# Notebook: a 72-residue minibinder against a starvation-inducible DNA-binding protein

The target is the starvation-inducible DNA-binding protein (Dps) from Atopostipes.

Target sequence: MVYSKTKDILNQIVADLYTMRVIVHQTHWYMRDHGFLFYHPLLDDFIDDIDDQVDEVAERLVTLDGAPYSTLQAFHENTQLEETKGTFDHTIEEQLARLLENYKKIADTLEKGIQISDEENDLVSQDMLIAIKGDVDKRIWMIQGDLGKAPGLEH

Starting binder, the first baseline: MVRFEDLTPDEQEDLEEFFEAFERYRGGLDPRKIRKWVRKHRKSLKFYFEGYNLSDEELEELFDDALREFLQ

The predicted pose of the binder on its target:
């Protein structure tokens, strides 16, 4: 099994998704703003999606004889996402904007993975990444819509 | 059964904000969509209202009652 570049990008995606899970969980815990009763449970849905996505990517990596990152240190050392200390000082609008920025980074990495898997003729990994990117793009679209519609979220 | 009027002022305000956010996010206040969302998230919502010891059905009835008050 050769797919060495595909395995590398799958592992990058594993690190980024686990880091995103922590970022979404932190947002869930530190939310104190208007609309809490709706948005707080909504972020559990985000976490469920991320859990399904990272498991699928990691299991594909194992199928290719790869070794998924599997420690918090490895996720932290390899992620492209930036973590910050939790704080109660942010509005829901600021929190959603931060989630949006991180989801966009993940979408870019998924796009790279789609292109790399195509180049290595790993069509199974490509199909999986296309499906995951579709879900991530839908999440981005929904968050952008919220930022454009709500009072105070228009900015 | 617990009704919207039985809730604290803070809880009442939180439900009003829920309906405002739901309306923005889902494009309306369709009672069937609200019940579906409440069923999906019942564990989180029951935790918020844990002091009332609500069953799943009582939680749904509370949201139905609160929606009726919100639309007045």
């Amino acid at each position: 099994m050769v797919y060495s570049k595909t395995k590398d990008i799958l592992n990058q995606i594993v690190a980024d998704l686990y880091t995103m899970r922590v970022i979404v969980h932190q947002t869930h815990w530190y939310m104190r703003d208007h609309g809490f009763l709706f948005y707080h449970p909504l972020l559990d849905d985000f976490i469920d999606d991320i859990d399904d996505q990272v498991d699928e990517v990691a299991e594909r990596l194992v199928t290719l004889d790869g070794a998924p990152y599997s420690t918090l240190q490895a996720f932290h050392e390899n992620t492209q996402l930036e973590e910050t200390k939790g704080t109660f000082d942010h509005t829901i609008e600021e929190q959603l904007a931060r989630l949006l920025e991180n989801y966009k980074k993940i979408a870019d990495t998924l796009e790279k993975g789609i292109q790399i898997s195509d180049e290595e003729n790993d069509l199974v990994s490509q199909d999986m990444l296309i499906a995951i990117k579709g879900d991530v793009d839908k999440r981005i679209w929904m968050i952008q819509g919220d930022l454009g519609k709500a009072p105070g979220l228009e900015h | 059964m617990v009704r919207f009027e039985d809730l604290t002022p803070d809880e009442q305000e939180d439900l009003e904000e829920f309906f405002e956010a739901f309306e923005r996010y889902r494009g309306g206040l369709d009672p069937r969509k609200i019940r579906k969302w409440v069923r999906k998230h019942r564990k989180s919502l029951k935790f918020y209202f844990e002091g009332y010891n609500l069953s799943d059905e009582e939680l749904e009835e509370l949201f139905d009652d609160a929606l009726r008050e919100f639309l007045q």

Every structure and every outcome below is computed; none has been measured.

## Step 1: Phe18 to Trp, Trp37 to Phe, Phe47 to Leu

This step puts tryptophan in place of Phe18 on helix 1, and phenylalanine in place of Trp37 and leucine in place of Phe47 on helix 2. In this variant, the binder's hold on the target is predicted to be weaker, so the baseline stays. Trp18 still rests on target Leu37 and Phe38, as Phe18 did. Phe37 keeps target Pro41 but loses Phe38, while Leu47 gains only a light touch on Phe36 and His40. The smaller ring at 37 may cover less of the nonpolar surface, though the three replacements can't be separated.

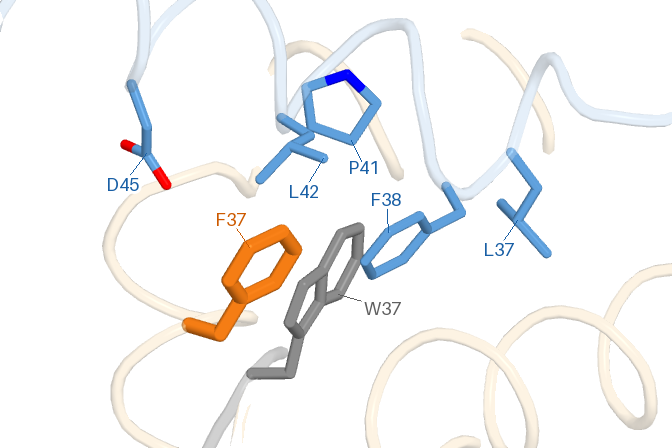
Close-up of phenylalanine in place of Trp37, with target Leu37, Phe38, Pro41, Leu42 and Asp45. The close-ups each come from a single predicted structure, whose polar contacts are dashed; the text counts only contacts that most of the models share.

## Step 2: Tyr48 to Trp

This step puts tryptophan in place of Tyr48 on helix 2. The replacement is likely a large improvement, by prediction, and becomes the baseline. Tyr48 sits against target Leu37; Trp48 covers Leu37 and also reaches Phe36. A larger aromatic surface suits these two nonpolar neighbors, which probably contributes. Elsewhere, binder Arg24 picks up a hydrogen bond to target Tyr39.

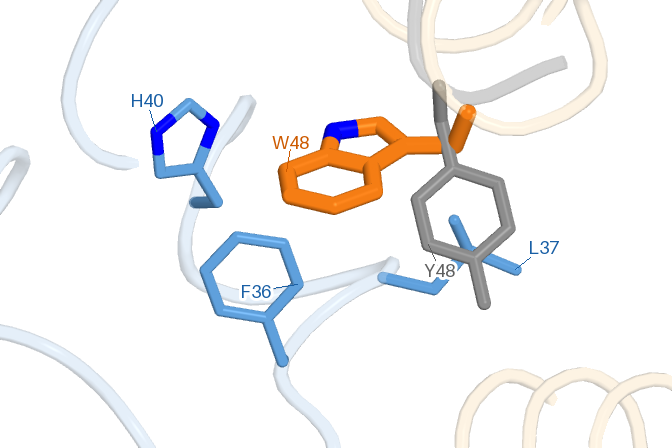
Close-up of tryptophan in place of Tyr48, with target Phe36, Leu37 and His40.

## Step 3: Asp14 to Glu, Tyr25 to Trp, Arg26 to Tyr

Three replacements on helix 1 arrive together: glutamate for Asp14, tryptophan for Tyr25 and tyrosine for Arg26. With them, the binder is expected to bind more tightly, and this variant becomes the baseline. Asp14 only rests on target Leu37, whereas Glu14 also hydrogen-bonds to the backbone of Gly35, Phe36 and Leu37. Trp25 keeps Tyr25's broad contact with Phe38, Leu42, Phe46, Met142, Ile143 and Asp146, and adds a hydrogen bond to Asp146. Tyr26 lies against Phe38, where Arg26 had only a faint contact with Met142. Glutamate's extra length may help it reach the loop, but no single replacement can claim the gain.

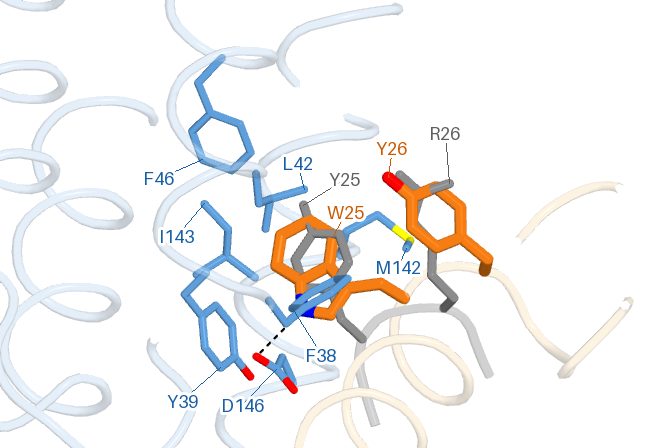
Close-up of tryptophan in place of Tyr25 and tyrosine in place of Arg26, with target Phe38, Tyr39, Leu42, Phe46, Met142, Ile143 and Asp146.

## Step 4: Lys36 to Arg

Here arginine takes the place of Lys36 on helix 2. In this variant, the binder's hold on the target is predicted to be about unchanged, and the baseline stays. Neither side chain has a lasting contact with the target, and both are positively charged, so a small effect is unsurprising. Binder Glu17 does lose its hydrogen bond to target His34, apparently at little cost.

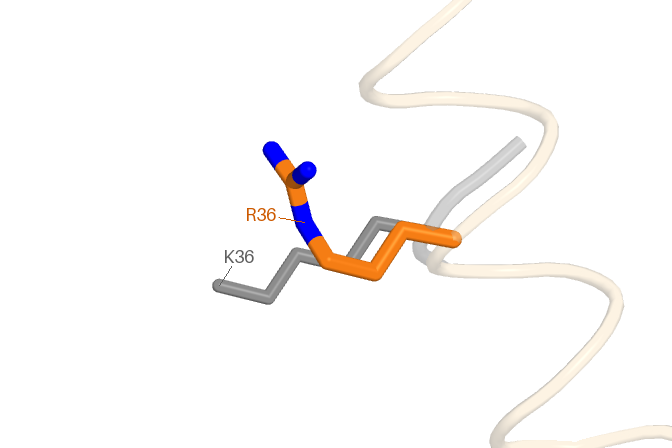
Close-up of arginine in place of Lys36, with no target residue close enough to be drawn.

## Step 5: Leu15 to Met, Glu17 to Arg, Phe18 to Asn

Helix 1 takes methionine in place of Leu15, arginine in place of Glu17 and asparagine in place of Phe18. Together they are likely a setback, by prediction, and the baseline stays. Met15 still covers target Leu37, and Asn18 still touches Leu37 and Phe38. Arg17 keeps its contact with His34 but loses Glu17's hydrogen bonds to His34 and the Gly35 backbone. Polar asparagine is probably a poorer partner than phenylalanine for two nonpolar residues, but the blame can't be assigned to one position.

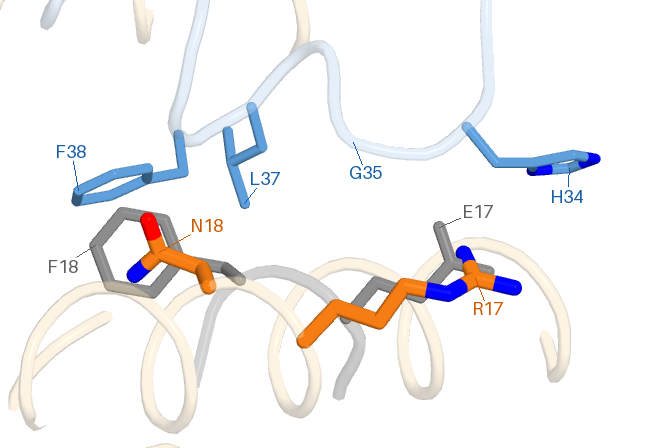
Close-up of arginine in place of Glu17 and asparagine in place of Phe18, with target His34, Gly35, Leu37 and Phe38.

## Step 6: Glu61 to Asp

Aspartate replaces Glu61 on helix 3. With it, the binder is expected to bind about as tightly as before, and the baseline stays. Neither residue has a steady contact with the target, and the negative charge is kept, so little at the interface should change.

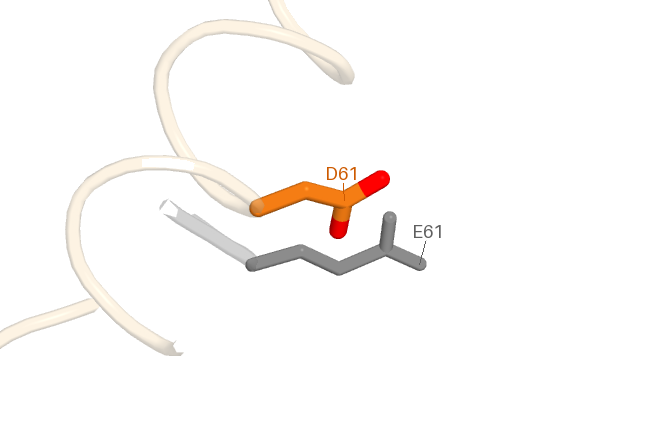
Close-up of aspartate in place of Glu61, with no target residue close enough to be drawn.

## Step 7: His41 to Trp

Tryptophan replaces His41 on helix 2. In this variant, the binder's hold on the target is predicted to be much weaker, and the baseline stays. His41 rests on target Pro41 and hydrogen-bonds to Asp45. Trp41 touches Pro41, Asp44 and Asp45, but without that hydrogen bond. A bulky, mostly nonpolar ring system is probably a poor match for two acidic residues.

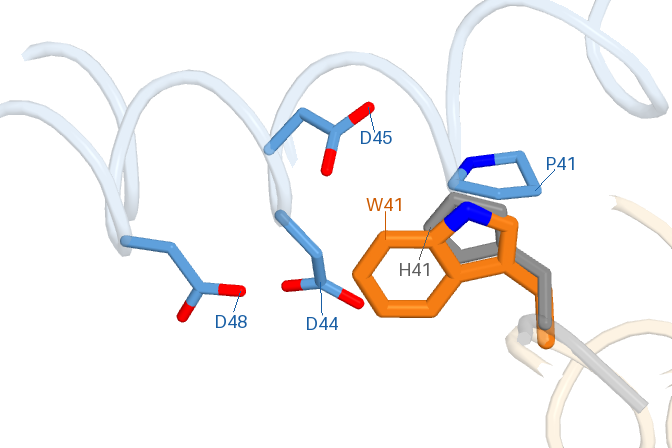
Close-up of tryptophan in place of His41, with target Pro41, Asp44, Asp45 and Asp48.

## Step 8: Glu14 to Phe, Arg24 to Leu, Trp48 to Tyr

This step combines phenylalanine for Glu14 and leucine for Arg24 on helix 1 with tyrosine for Trp48 on helix 2. The set is likely a large setback, by prediction, and the baseline stays. Phe14 has only a weak contact with target Leu37, and Glu14's backbone hydrogen bonds are gone. Leu24 still touches Asp146 and Lys149 but loses the salt bridge to Asp146 and the hydrogen bond to Tyr39. Tyr48 keeps Leu37 and drops Phe36. Lost polar contacts at 14 and 24 may explain much of this, though the shares are unknown.

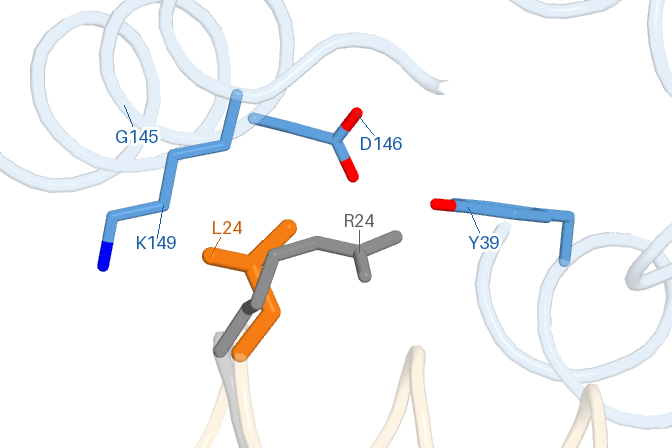
Close-up of leucine in place of Arg24, with target Tyr39, Gly145, Asp146 and Lys149.

## Step 9: Glu14 to Arg, Phe18 to Tyr, His41 to Asn

Arginine replaces Glu14, tyrosine replaces Phe18 and asparagine replaces His41. With these, the binder is expected to bind much less tightly, and the baseline stays. Arg14 rests on target Leu37 without Glu14's hydrogen bonds to the loop backbone. Tyr18 keeps both Leu37 and Phe38. Asn41 keeps Pro41 but, like Trp41 earlier, lacks the hydrogen bond to Asp45. The lost hydrogen bonds at 14 and 41 are plausible causes, not separated here.

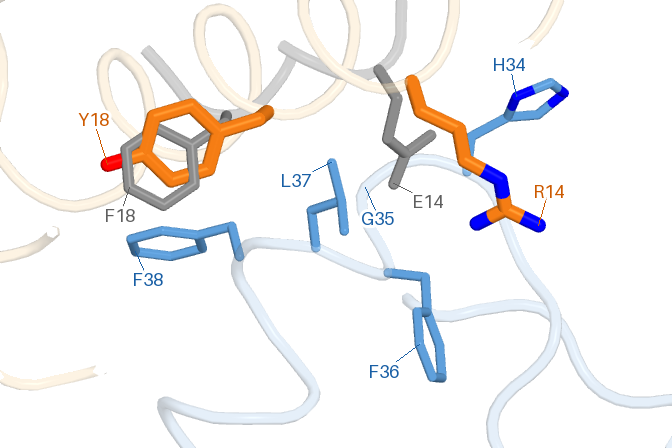
Close-up of arginine in place of Glu14 and tyrosine in place of Phe18, with target His34, Gly35, Phe36, Leu37 and Phe38.

## Step 10: Phe18 to Lys

Lysine alone replaces Phe18 on helix 1. In this variant, the binder's hold on the target is predicted to be much weaker, and the baseline stays. Phe18 covers target Leu37 and Phe38; for Lys18 the model offers no placement reliable enough to read contacts from. A positive charge is probably unwelcome where an aromatic ring had met two nonpolar residues.

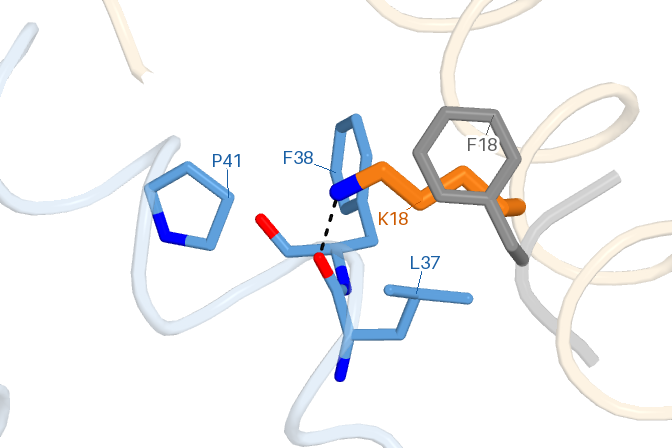
Close-up of lysine in place of Phe18, with target Leu37, Phe38 and Pro41.

## Step 11: Leu15 to Glu, Phe22 to Met, Ser44 to Arg

Glutamate replaces Leu15, methionine replaces Phe22 and, on helix 2, arginine replaces Ser44. The combination is likely a large setback, by prediction, and the baseline stays. In the baseline, Leu15 covers target Leu37, Phe22 covers Phe38, and Ser44 touches Pro41 and hydrogen-bonds to His40. The variant's modelled pose is too uncertain to show what replaces those contacts. A charge at 15, facing a leucine, is one likely problem among three changes.

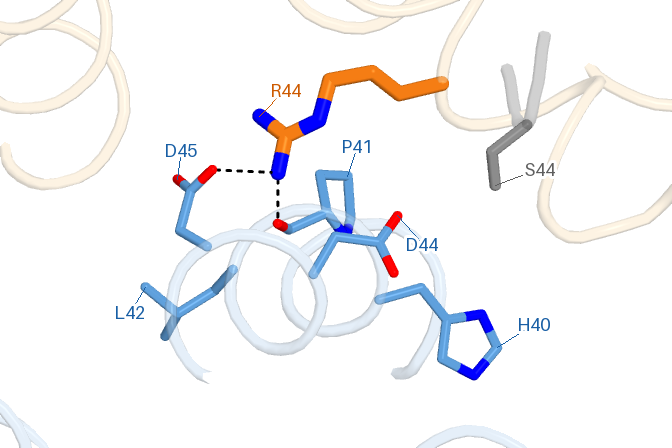
Close-up of arginine in place of Ser44, with target His40, Pro41, Leu42, Asp44 and Asp45.

## Step 12: Glu14 to Lys, Leu15 to Lys, Tyr26 to Arg

Lysine replaces both Glu14 and Leu15, and arginine replaces Tyr26, all on helix 1. With these, the binder is expected to bind much less tightly, and the baseline stays. At stake are Glu14's hydrogen bonds to the target's loop backbone, Leu15's contact with Leu37 and Tyr26's contact with Phe38. Again the new contacts can't be read with confidence. Three added positive charges, two of them replacing nonpolar or aromatic contacts, probably suit this surface badly.

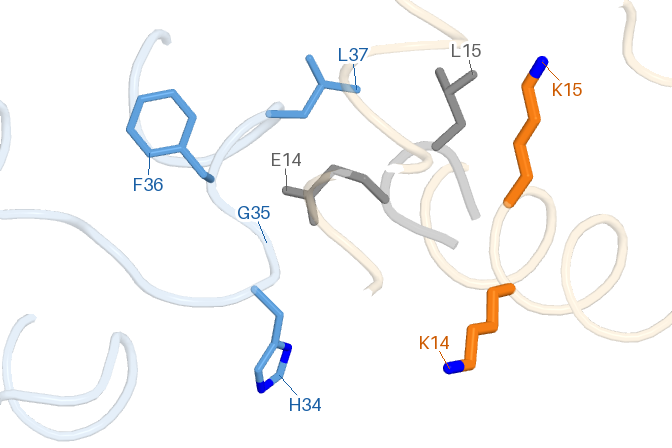
Close-up of lysine in place of Glu14 and Leu15, laid onto the earlier design's pose, with target His34, Gly35, Phe36 and Leu37.

## Step 13: Arg24 to Met, Lys40 to Asp, Trp48 to Phe

Methionine replaces Arg24, aspartate replaces Lys40 and phenylalanine replaces Trp48. In this variant, the binder's hold on the target is predicted to be about unchanged, and the baseline stays. Met24 keeps only a contact with target Asp146, and Asp40 loses Lys40's salt bridge with Asp45. Phe48 still covers Phe36 and Leu37. The contacts don't explain why such losses cost so little; effects may be cancelling.

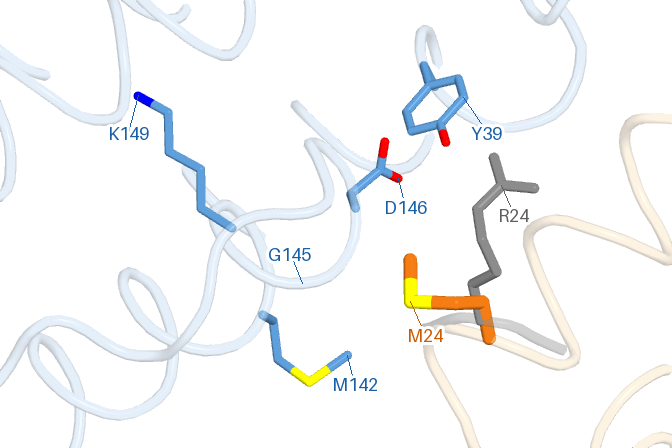
Close-up of methionine in place of Arg24, with target Tyr39, Met142, Gly145, Asp146 and Lys149.

## Step 14: Leu15 to Arg

Arginine alone replaces Leu15 on helix 1. It is likely a large setback, by prediction, and the baseline stays. Arg15 still lies against target Leu37, and binder Trp37 and Ser44 even gain hydrogen bonds to Asp45 and Asp44. The probable difficulty is charge: arginine is a poorer match than leucine for a nonpolar partner.

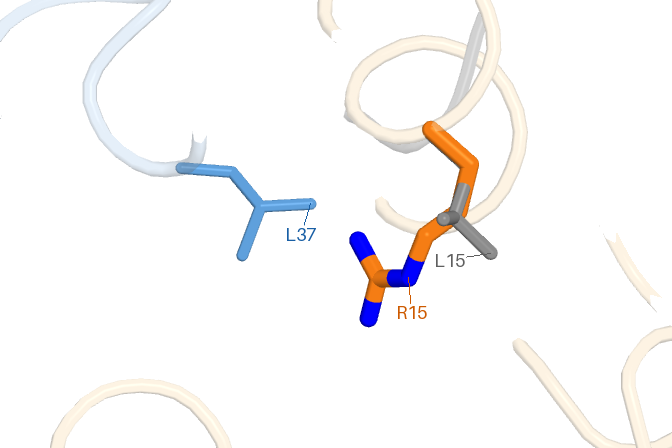
Close-up of arginine in place of Leu15, with target Leu37.

## Step 15: Phe22 to Ile

Isoleucine alone replaces Phe22 on helix 1. With it, the binder is expected to bind less tightly, and the baseline stays. Both side chains rest on target Phe38, so the contact survives. What goes is the aromatic ring, and the smaller isoleucine probably covers Phe38 less well.

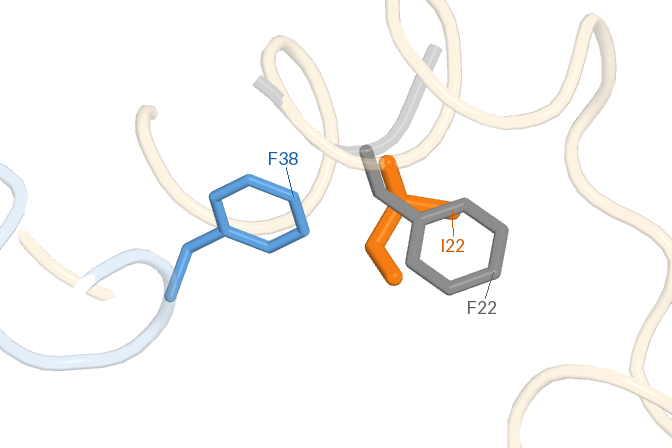
Close-up of isoleucine in place of Phe22, with target Phe38.

## Step 16: Ser44 to Lys

Lysine alone replaces Ser44 on helix 2. In this variant, the binder's hold on the target is predicted to be about unchanged, and the baseline stays. Ser44's contact with target Pro41 and hydrogen bond to His40 give way to a salt bridge with Asp44 and a hydrogen bond to His28. Meanwhile, Glu14 loses its hydrogen bonds to the backbone of Gly35 and Phe36. Gains and losses may roughly balance.

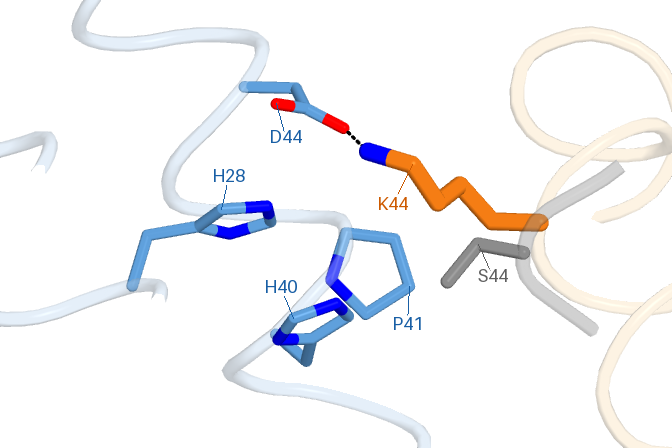
Close-up of lysine in place of Ser44, with target His28, His40, Pro41 and Asp44.

## Step 17: Ala21 to Trp, Phe22 to Ile, Phe49 to Tyr

Tryptophan replaces Ala21, isoleucine replaces Phe22 and, on helix 2, tyrosine replaces Phe49. The set is likely a large setback, by prediction, and the baseline stays. Trp21 adds target Ile92 and Ala150 to Ala21's contacts with Phe38 and Tyr39. Ile22 keeps Phe38, and Tyr49 keeps Leu37. Yet Arg24 loses its hydrogen bond to Tyr39, and Tyr26 loses Phe38. Isoleucine at 22 was a plain setback alone; the bulk of Trp21 may disturb its neighbors further.

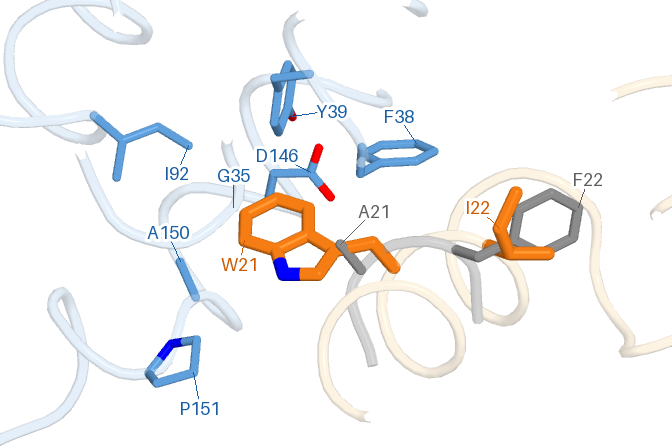
Close-up of tryptophan in place of Ala21 and isoleucine in place of Phe22, with target Gly35, Phe38, Tyr39, Ile92, Asp146, Ala150 and Pro151.

## Step 18: Glu14 to Asp, Ala21 to Met, Ser44 to Lys

Aspartate replaces Glu14, methionine replaces Ala21 and lysine replaces Ser44. With these, the binder is expected to bind much less tightly, and the baseline stays. Asp14 has just a slight contact with target Leu37 and none of Glu14's backbone hydrogen bonds, perhaps because it is shorter. Met21 keeps Phe38 and Tyr39. Lysine at 44 was neutral alone, so suspicion falls on 14, 21 or the combination.

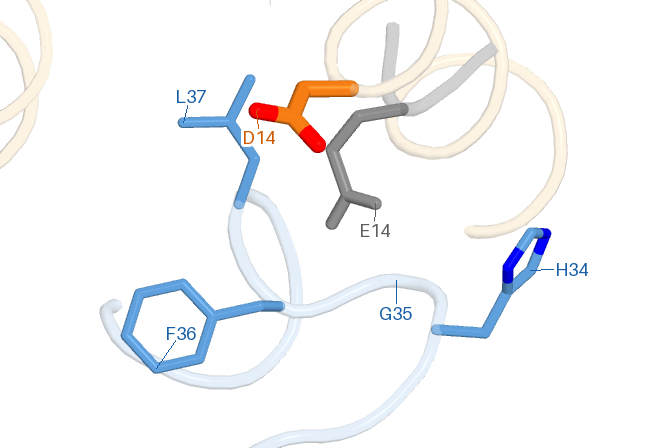
Close-up of aspartate in place of Glu14, with target His34, Gly35, Phe36 and Leu37.

## Step 19: Glu17 to Ile, Glu23 to Ala, Trp48 to Tyr

Isoleucine replaces Glu17 and alanine replaces Glu23 on helix 1, while tyrosine returns in place of Trp48. In this variant, the binder's hold on the target is predicted to be stronger, and it becomes the baseline. Ile17 rests on target His34 and Gly35, giving up Glu17's hydrogen bonds. Position 23 has no steady contact before or after. Tyr48 now covers both Phe36 and Leu37, as Trp48 did. Nonpolar contact at 17 may outweigh the lost hydrogen bonds, but the gain belongs to the set.

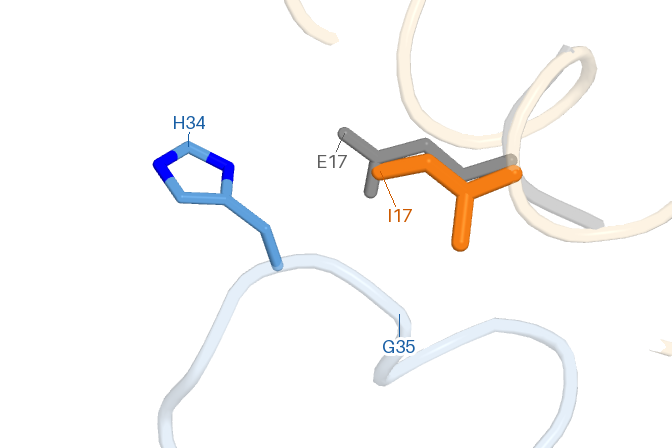
Close-up of isoleucine in place of Glu17, with target His34 and Gly35.

## The overall best design

The step 19 variant is the best of the run, predicted to bind far better than the starting design. It differs from the start at positions 14, 17, 23, 25 and 26.

Final binder: MVRFEDLTPDEQEELEIFFEAFARWYGGLDPRKIRKWVRKHRKSLKFYFEGYNLSDEELEELFDDALREFLQ

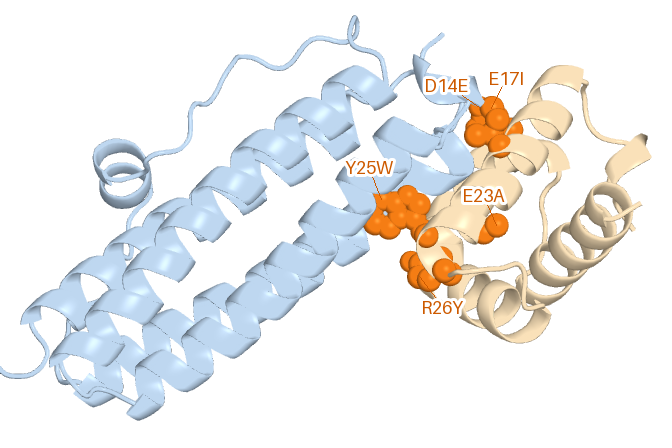
The whole final complex, target pale blue and binder pale orange, with side chains that differ from the start as orange spheres.

## What this target wants from a binder

The predictions favor a nonpolar helix 1 face over target Leu37 and Phe38. Leucine suits position 15, where arginine alone is a large setback. Phenylalanine suits 18, where lysine alone is as costly, and 22, where even isoleucine loses ground. Position 21 is safest left as alanine, though larger residues were tried only in company.

Glutamate at 14 looks valuable for its hydrogen bonds to the Gly35–Leu37 backbone. Every replacement tried there accompanies a large loss, but never alone. Tryptophan at 25 and tyrosine at 26 arrive with a gain, as does isoleucine at 17 beside His34 and Gly35; none has been isolated.

On helix 2, histidine at 41 is favored for touching Pro41 while hydrogen-bonding to Asp45, and tryptophan there is best avoided. Position 48 wants an aromatic residue covering Phe36 and Leu37, with the best choice depending on the rest of the design. Tryptophan at 37 is a reasonable default on thinner evidence.

The charged contacts are less clear. Arg24 and Lys40 pair with acidic target residues, yet one combination loses both salt bridges at no predicted cost. Position 44 tolerates serine or lysine. Above all, the predictions advise against placing charge opposite Leu37 and Phe38.